A tryptophan on a β-strand of the target, a sugar-binding protein from Rikenellaceae, lay against the antibody's third heavy-chain loop, in a site that also took in acidic residues, a basic patch and a hydrophobic stretch of loop. None of these binders was made or assayed, so every structure and binding effect here is a prediction.

Target sequence: MNRLFLLISTLLLTCGHLYADYPERGQQAKKHGKKLTVKEYKTTPDGKNKWVDHVEVYNAQGQLIEEREYGDYGRSLSWRSEYFYNSKGQLEKEIIYNERNKVSKVRKYEYDSNGVCTRRLNYGANGILNSYRQFEFTYE

Starting antibody Fv: VH: EVQLVESGPSLVKPSQTLSLTCSVTGDSVSRGLWNWIRKFPGNKLEFMGYIIRHGRTFYKPSLKSRISITRDTSKNQYFLQLNSVTAEDTATYYCARLPHPHRPGPGQKSYWGQGTSVTVSS VL: DIQMTQTTSSLSASLGDGITISCRASQDVSDELNWYQQKPDGTVKLLIYYTSNLESGVPSRFSGSGSGTDYSLTISNLEQEDIATYFCQQTEDLPWTFGGGTKLEIK

Folding the sequences together gives this model.
């Protein structure tokens, strides 16, 4: 592994991805070896009225596999994302759904053998590649 | 309703550290994407960085050596530190919750503070 | 960094007119384009997110459109309260970046 990669590679390891997990809750799911669903409620100050605001789902390996956000006092989906990981445990694909629960965008991530993210690809709902960011490394 | 209020000094001397507080009511800083943004004389906006639900941060690369964003969830506040300021850091500073990137759909939560003017001069 | 360009820095229009404000990105931003309104008193509000979605409480006379590198904010039937500076912002890639702003004045 090139030391230059290690010194400059924090952003490149993630390709600018916002975190796909919640480390503490992922560790809880892994500790129990079970799928964990976490529903977060918003409430009135007296606690008598509440509605779902956010949902996270972790697999038995502790990885965040689904996230949802709700609006309109829990009555409507704002967005939903699914997260998929390769055999090395790296985030490989995100499927982003709109408020009608239809695919809006798919993002894919590619890595080199050292675990450095080398490409981030954006696909539209129709499966067409719309754009990507690629990192090219030159060793001298 | 949801309110964000910036507080801190209006005048800072060159080479000192600028420290600002964003106090949030009506929503929790433990969730969402909480940003610091500044507007320079001449009306240019610059995203400085954010802190998100896991306490993780991102800083604009040009500021990374001098910026720190932290939060105190018990007080429902988050903070900006900008070290080694110069006159070029003179700006109006905003704290803001911005829409979640990459995610379409209604009900996006976005709120800005009114801004606090900071002048850096000797 | 992705450069966001609003070539028109100021516009003058009459009450009841329609206007269009343009925003161009230096590369494809995959519809991750927001529009903000800053009133003269300094307050900032989100108008449009993800190219064309209207934020709650924003009048329907505001609309957004575009794709790829080219995006627009349209305001129909201008009202006095629309006097403001309008900024686009991309969130496709970090760091987030804003356009230079378009100041709207109403005669």
């Amino acid at each position: 592994m090139n030391r230059l990669f290690l010194l400059i590679s924090t952003l490149l390891l993630t390709c600018g991805h916002l975190y796909a997990d919640y480390p503490e809750r992922g560790q809880q799911a892994k500790k129990h070896g079970k799928k964990l669903t976490v529903k977060e409620y918003k409430t009135t100050p007296d606690g008598k009225n509440k509605w779902v605001d956010h949902v996270e789902v972790y697999n038995a390996q502790g990885q965040l596999i689904e996230e949802r956000e709700y609006g309109d006092y829990g009555r409507s989906l704002s967005w939903r994302s699914e997260y998929f990981y390769n055999s090395k445990g790296q985030l490989e694909k995100e499927i982003i759904y709109n408020e009608r629960n239809k695919v809006s965008k798919v993002r894919k991530y590619e890595y080199d053998s050292n675990g450095v993210c080398t490409r981030r690809l954006n696909y539209g709902a129709n499966g067409i590649l719309n754009s990507y960011r690629q990192f090219e490394f030159t060793y001298e | 309703e949801v309110q964000l209020v910036e507080s801190g000094p209006s005048l800072v001397k060159p080479s000192q550290t600028l420290s600002l507080t964003c106090s949030v009511t009506g929503d929790s800083v433990s969730r969402g994407l909480w940003n610091w943004i500044r507007k320079f004389p001449g009306n240019k906006l610059e995203f400085m960085g954010y802190i998100i639900r896991h306490g993780r941060t991102f800083y604009k690369p040009s500021l990374k050596s001098r910026i720190s964003i932290t939060r105190d969830t018990s007080k429902n506040q988050y903070f900006l530190q900008l070290n080694s300021v110069t006159a070029e850091d003179t700006a109006t500073y905003y704290c803001a919750r911005l829409p979640h990137p990459h995610r379409p759909g209604p009900g996006q939560k976005s709120y800005w503070g009114q801004g606090t003017s900071v002048t850096v001069s000797s | 960094d992705i450069q966001m360009t609003q070539t028109t820095s100021s516009l003058s229009a009459s009450l009841g007119d329609g206007i269009t404000i343009s925003c161009r990105a230096s590369q494809d931003v995959s519809d991750e384009l927001n529009w903000y309104q800053q009133k003269p008193d300094g307050t900032v509000k989100l108008l449009i997110y993800y190219t064309s979605n209207l934020e709650s409480g924003v009048p329907s006379r505001f609309s957004g459109s575009g794709s790829g590198t080219d995006y627009s904010l349209t305001i129909s039937n201008l009202e006095q309260e629309d006097i403001a500076t309008y900024f686009c912002q991309q969130t496709e890639d970090l760091p987030w970046t804003f356009g230079g702003g378009t100041k709207l004045e109403i005669k």

Binder residues are marked HC (heavy chain) or LC (light chain) and numbered sequentially along each chain; unmarked residues belong to the target. Each variant was compared with the working design, the best one up to that point.

With LC S30V, in CDR-L1, predicted affinity stayed about where it was. The serine had hydrogen-bonded to S131, whereas valine, which has no hydroxyl, packed against N122. Elsewhere, HC R53 traded its salt bridge to E40 for one to E67 and came off target H54. The serine's hydrogen bond appeared dispensable, and the starting design remained the working design.

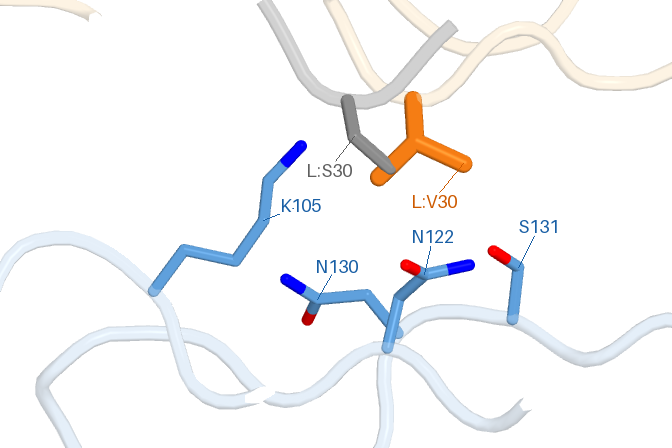
LC S30V near target N122 and S131, with the old side chain in gray, the new one in orange and target residues in blue. These views use one predicted model apiece and draw its polar contacts as dashes; the description keeps to bonds found in a majority of the models.

When LC S30N was applied, modelled binding was essentially unchanged. Asparagine kept the hydrogen bond to S131 and also rested against N122, while LC E32 gained a salt bridge to R107 and LC E92 packed on R133. The added contacts brought no clear benefit, and the serine stayed.

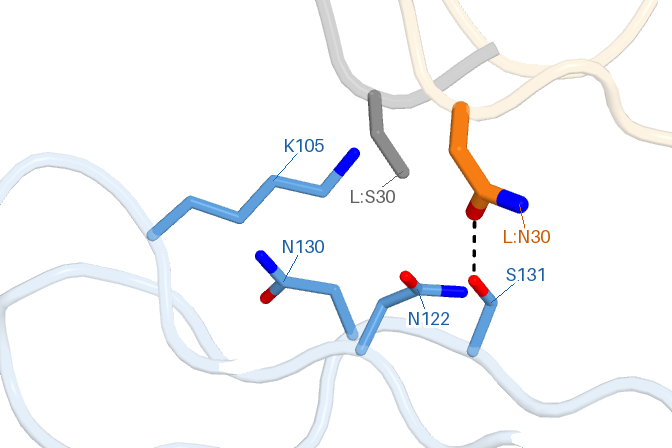
LC S30N with target K105, N122, N130 and S131.

The CDR-H1 mutation HC R31Y was classed as neutral for predicted affinity. Arginine had packed against E40 and formed salt bridges with E40 and D53; tyrosine kept only the packing. Those charge pairs evidently contributed little on balance, but the tyrosine offered no reason to adopt it.

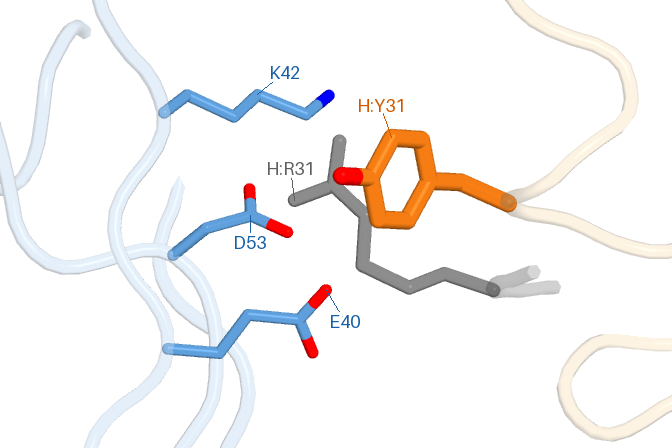
HC R31Y with target E40, K42 and D53.

Against the working design, HC P101D in CDR-H3 lost on predicted affinity. Proline had rested against L18, and with aspartate the antibody could not be placed reliably. A carboxylate is a poor partner for leucine, and removing proline may also have loosened the loop, though neither explanation could be checked against contacts.

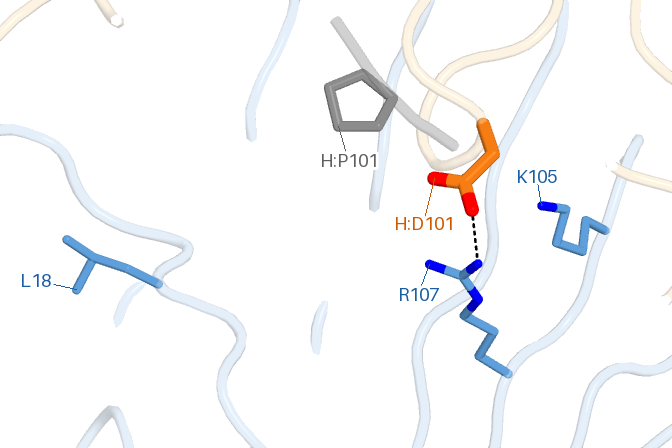
HC P101D with target L18, K105 and R107.

The predicted affinity conferred by HC I52Y, in CDR-H2, exceeded that of the working design. Isoleucine had made no consistent contact with the target, whereas tyrosine packed against L18 and Y22. Its longer, flat side chain probably reached hydrophobic surface that isoleucine could not cover. This variant became the working design.

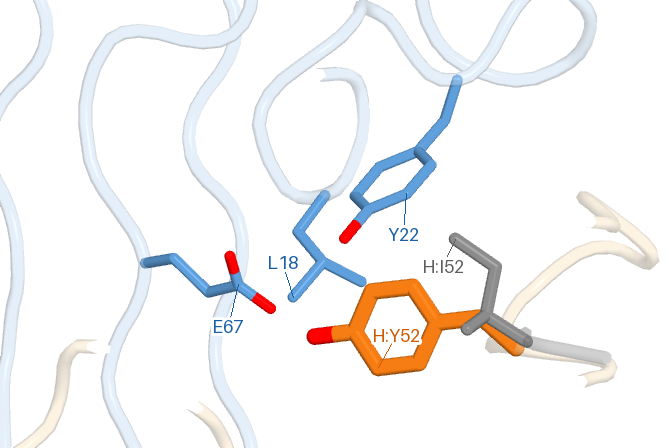
HC I52Y with target L18, Y22 and E67.

With LC E32I, in CDR-L1, predicted affinity fell sharply. The glutamate had formed a salt bridge with K105, and the isoleucine variant yielded no trustworthy complex. The likely cost was replacing the lysine's counter-charge with a branched hydrocarbon, so the glutamate was retained.

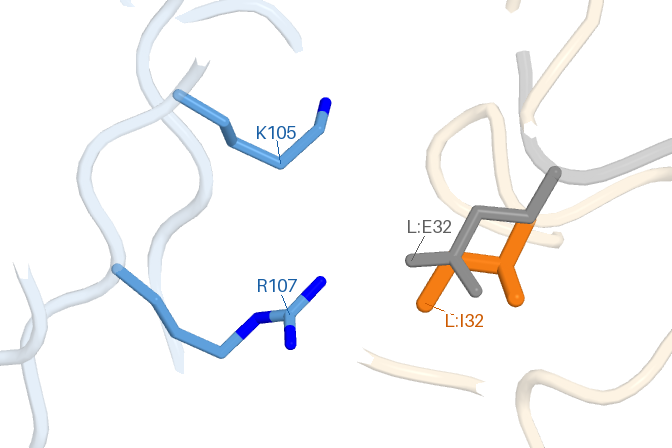
LC E32I with target K105 and R107.

When HC Y52W was applied, binding was predicted to weaken greatly. Tyrosine had lain against L18 and Y22, but with tryptophan the binding arrangement became uncertain. Aromatic character alone was apparently insufficient: the larger indole may not have fitted the space that suited tyrosine, which stayed.

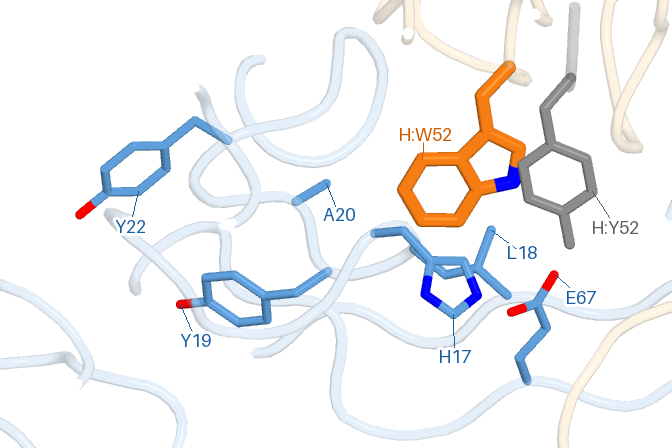
HC Y52W with target L18, Y19, A20 and Y22.

The CDR-L3 mutation LC E92Y was classed as strongly detrimental to predicted affinity. In the working design, the glutamate formed salt bridges with R107 and R120 and a hydrogen bond with N122. The tyrosine variant had no dependable docking position. A bulky, neutral ring presumably could not replace a carboxylate shared between arginines, and the mutation was dropped.

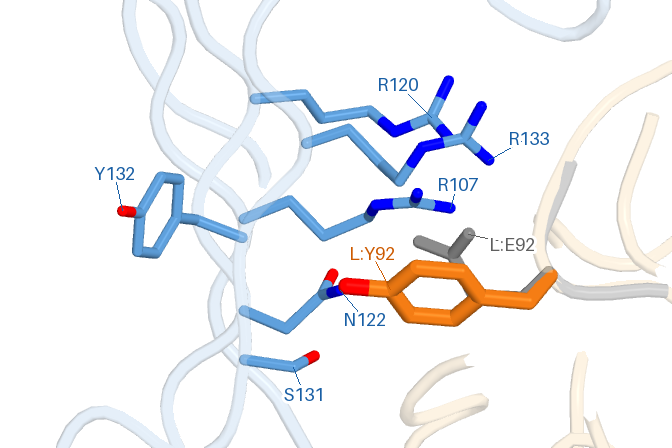
LC E92Y, laid onto the earlier design's pose, with target R107, R120, N122 and R133.

Against the working design, HC R53T in CDR-H2 roughly tied on predicted affinity. Arginine had formed salt bridges with E40 and E56, and had both packed against and hydrogen-bonded to target H54. Threonine only grazed A20. However, HC R31 took up contact with target H54, and the HC P106 backbone hydrogen-bonded to S78, which may have offset the loss. The arginine was kept.

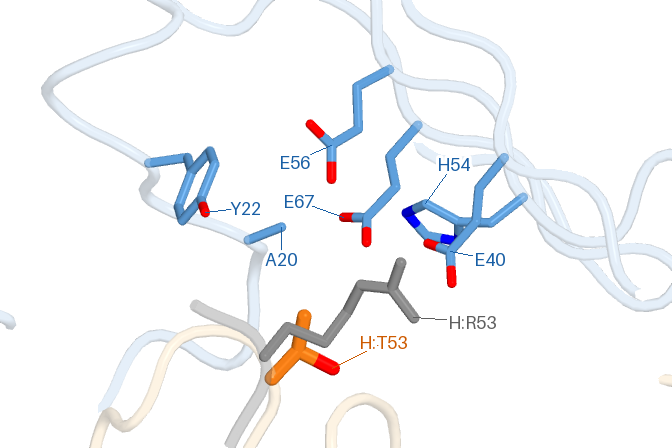
HC R53T with target A20, E40, H54 and E56.

The predicted affinity conferred by LC S30D far exceeded that of the working design. By this stage the serine simply packed against N122. Aspartate kept that contact, added packing and a salt bridge with K105, and hydrogen-bonded to N130. Since valine and the similarly shaped asparagine had made little difference, albeit before HC I52Y, negative charge was the likeliest cause. The mutation joined HC I52Y in the working design.

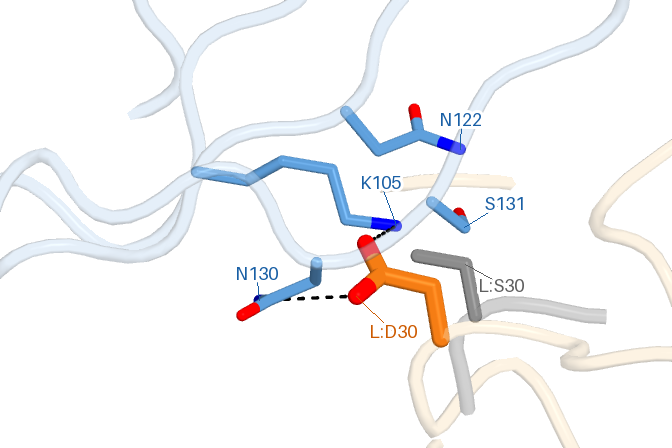
LC S30D with target K105, N122, N130 and S131.

With HC R103Y, in CDR-H3, predicted affinity decreased. Arginine had packed on W79, hydrogen-bonded to S81 and Y83, and formed a salt bridge with E94. Tyrosine preserved only the W79 packing, and HC P104 came off S104. New hydrogen bonds from HC H102 to R107 and from the LC E92 backbone to R120 did not compensate. The arginine's polar tip seemed to matter in this design, and it stayed.

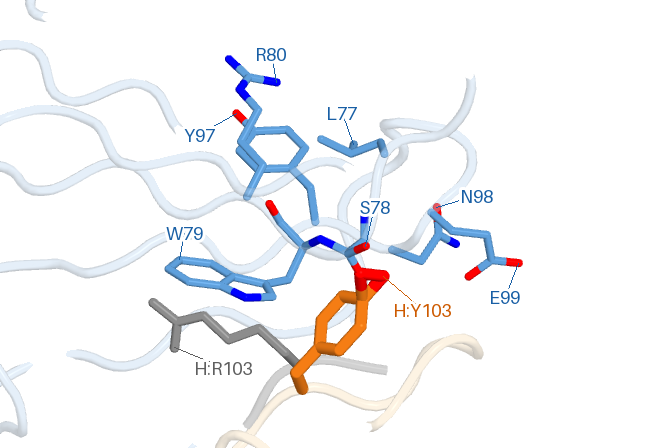
HC R103Y with target S78, W79, N98 and E99.

When HC Y52I restored the original residue, modelled binding weakened. Tyrosine had been packing on L18, whereas isoleucine lay against Y19, and HC H100 lost its contact with W79. HC H102 gained a hydrogen bond to R107 and LC Q27 packed on R133, without recovering the loss. Tyrosine was therefore still preferred with LC D30 present, and was kept.

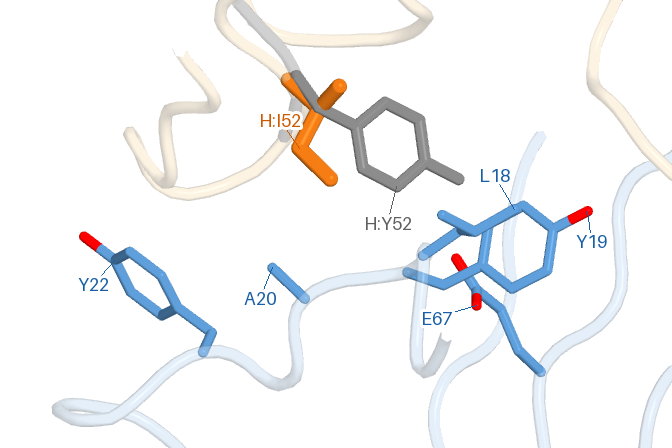
HC Y52I with target L18, Y19 and Y22.

The CDR-H2 mutation HC Y50F was classed as neutral for predicted affinity. Either ring packed against L18, suggesting that the hydroxyl was unimportant. Nearby, HC L33 met L18 and HC Y52 met A20; further off, HC R31 hydrogen-bonded to the Y41 backbone, while HC P104 left N98 and S104. The working design kept its tyrosine.

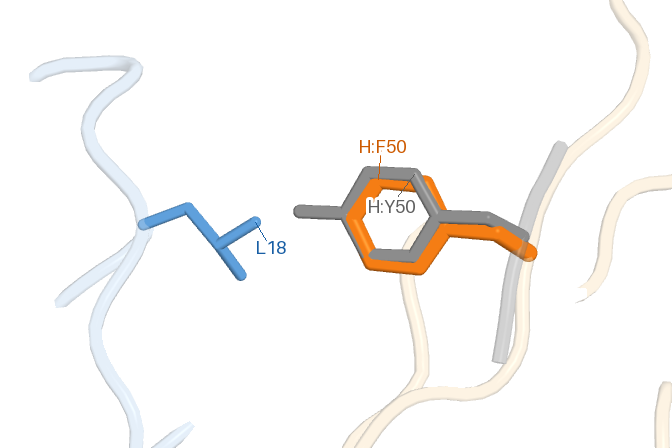
HC Y50F with target L18.

Against the working design, HC R56F in CDR-H2 came out about level on predicted affinity. Arginine had been packing on A20, and phenylalanine lay against L18 and Y19 instead. HC R31 again reached the Y41 backbone, and HC P104 lost N98. The ring suited these hydrophobic neighbors chemically but gave no clear gain, so it was not carried forward.

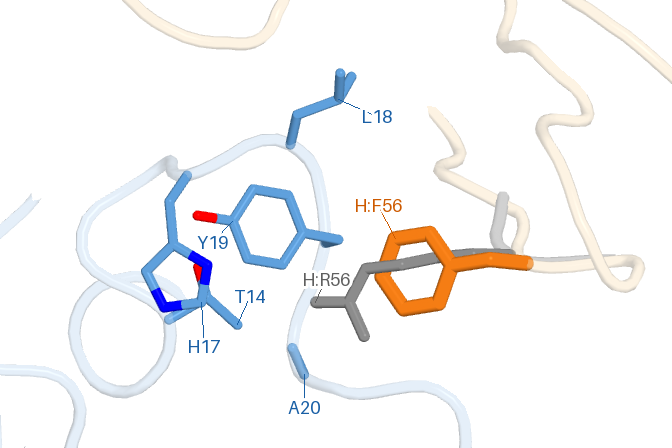
HC R56F with target L18, Y19 and A20.

The predicted affinity conferred by HC P104R, in CDR-H3, exceeded that of the working design. Proline had packed against N98 and S104. Arginine kept the N98 packing, hydrogen-bonded to S104, and made a backbone-to-backbone hydrogen bond with S78, although its charge came close to that of K105. The loop's other contacts shifted too: HC H102 left its packing on R107 and took over the W79 and S81 contacts from HC R103. In CDR-H1, HC D27 gained a salt bridge to K42. Proline is rigid and lacks a backbone NH, so its removal may have mattered as much as the new side chain. The mutation was kept.

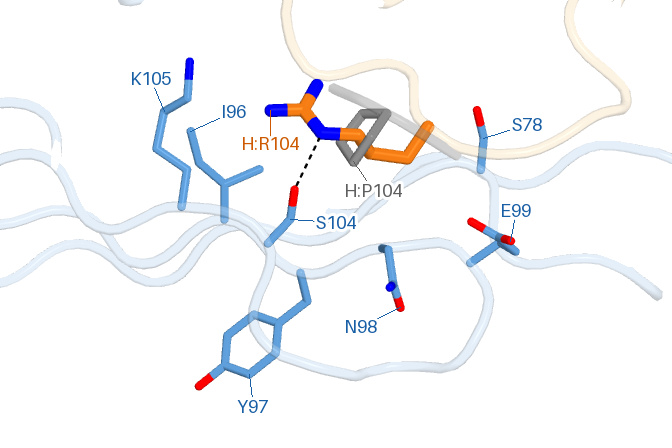
HC P104R with target S78, N98, S104 and K105.

The best design overall combined HC I52Y, LC S30D and HC P104R. It was predicted to bind far better than the starting antibody, with a confidently modelled interface.

Final sequence: VH: EVQLVESGPSLVKPSQTLSLTCSVTGDSVSRGLWNWIRKFPGNKLEFMGYIYRHGRTFYKPSLKSRISITRDTSKNQYFLQLNSVTAEDTATYYCARLPHPHRRGPGQKSYWGQGTSVTVSS VL: DIQMTQTTSSLSASLGDGITISCRASQDVDDELNWYQQKPDGTVKLLIYYTSNLESGVPSRFSGSGSGTDYSLTISNLEQEDIATYFCQQTEDLPWTFGGGTKLEIK

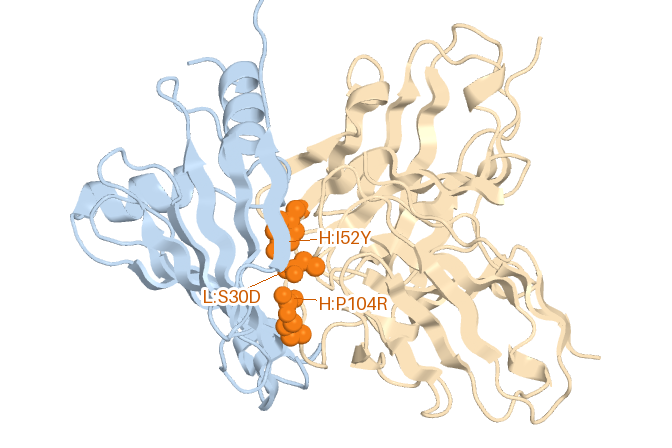
The final complex, with the target in pale blue, the binder in pale orange and side chains that differ from the start as orange spheres.

For this target, the predictions favored above all an acidic light chain facing the basic patch: aspartate at LC 30 against K105, and glutamate at LC 32 and LC 92 against K105, R107 and R120. LC D93 also paired with R120 and R133, but was never varied. Around L18, they favored proline at HC 101, either tyrosine or phenylalanine at HC 50, and tyrosine at HC 52, although the final model showed no steady contact there to explain that preference. Along the W79 strand, they favored arginine at HC 104 and at HC 103, the latter tested only before the loop's contacts shifted. HC 31, HC 53 and HC 56 each tolerated an uncharged replacement, so their arginines looked less critical. The predictions argued against hydrophobic or aromatic replacements for the light-chain glutamates, aspartate at HC 101, tyrosine at HC 103, and either isoleucine or tryptophan at HC 52.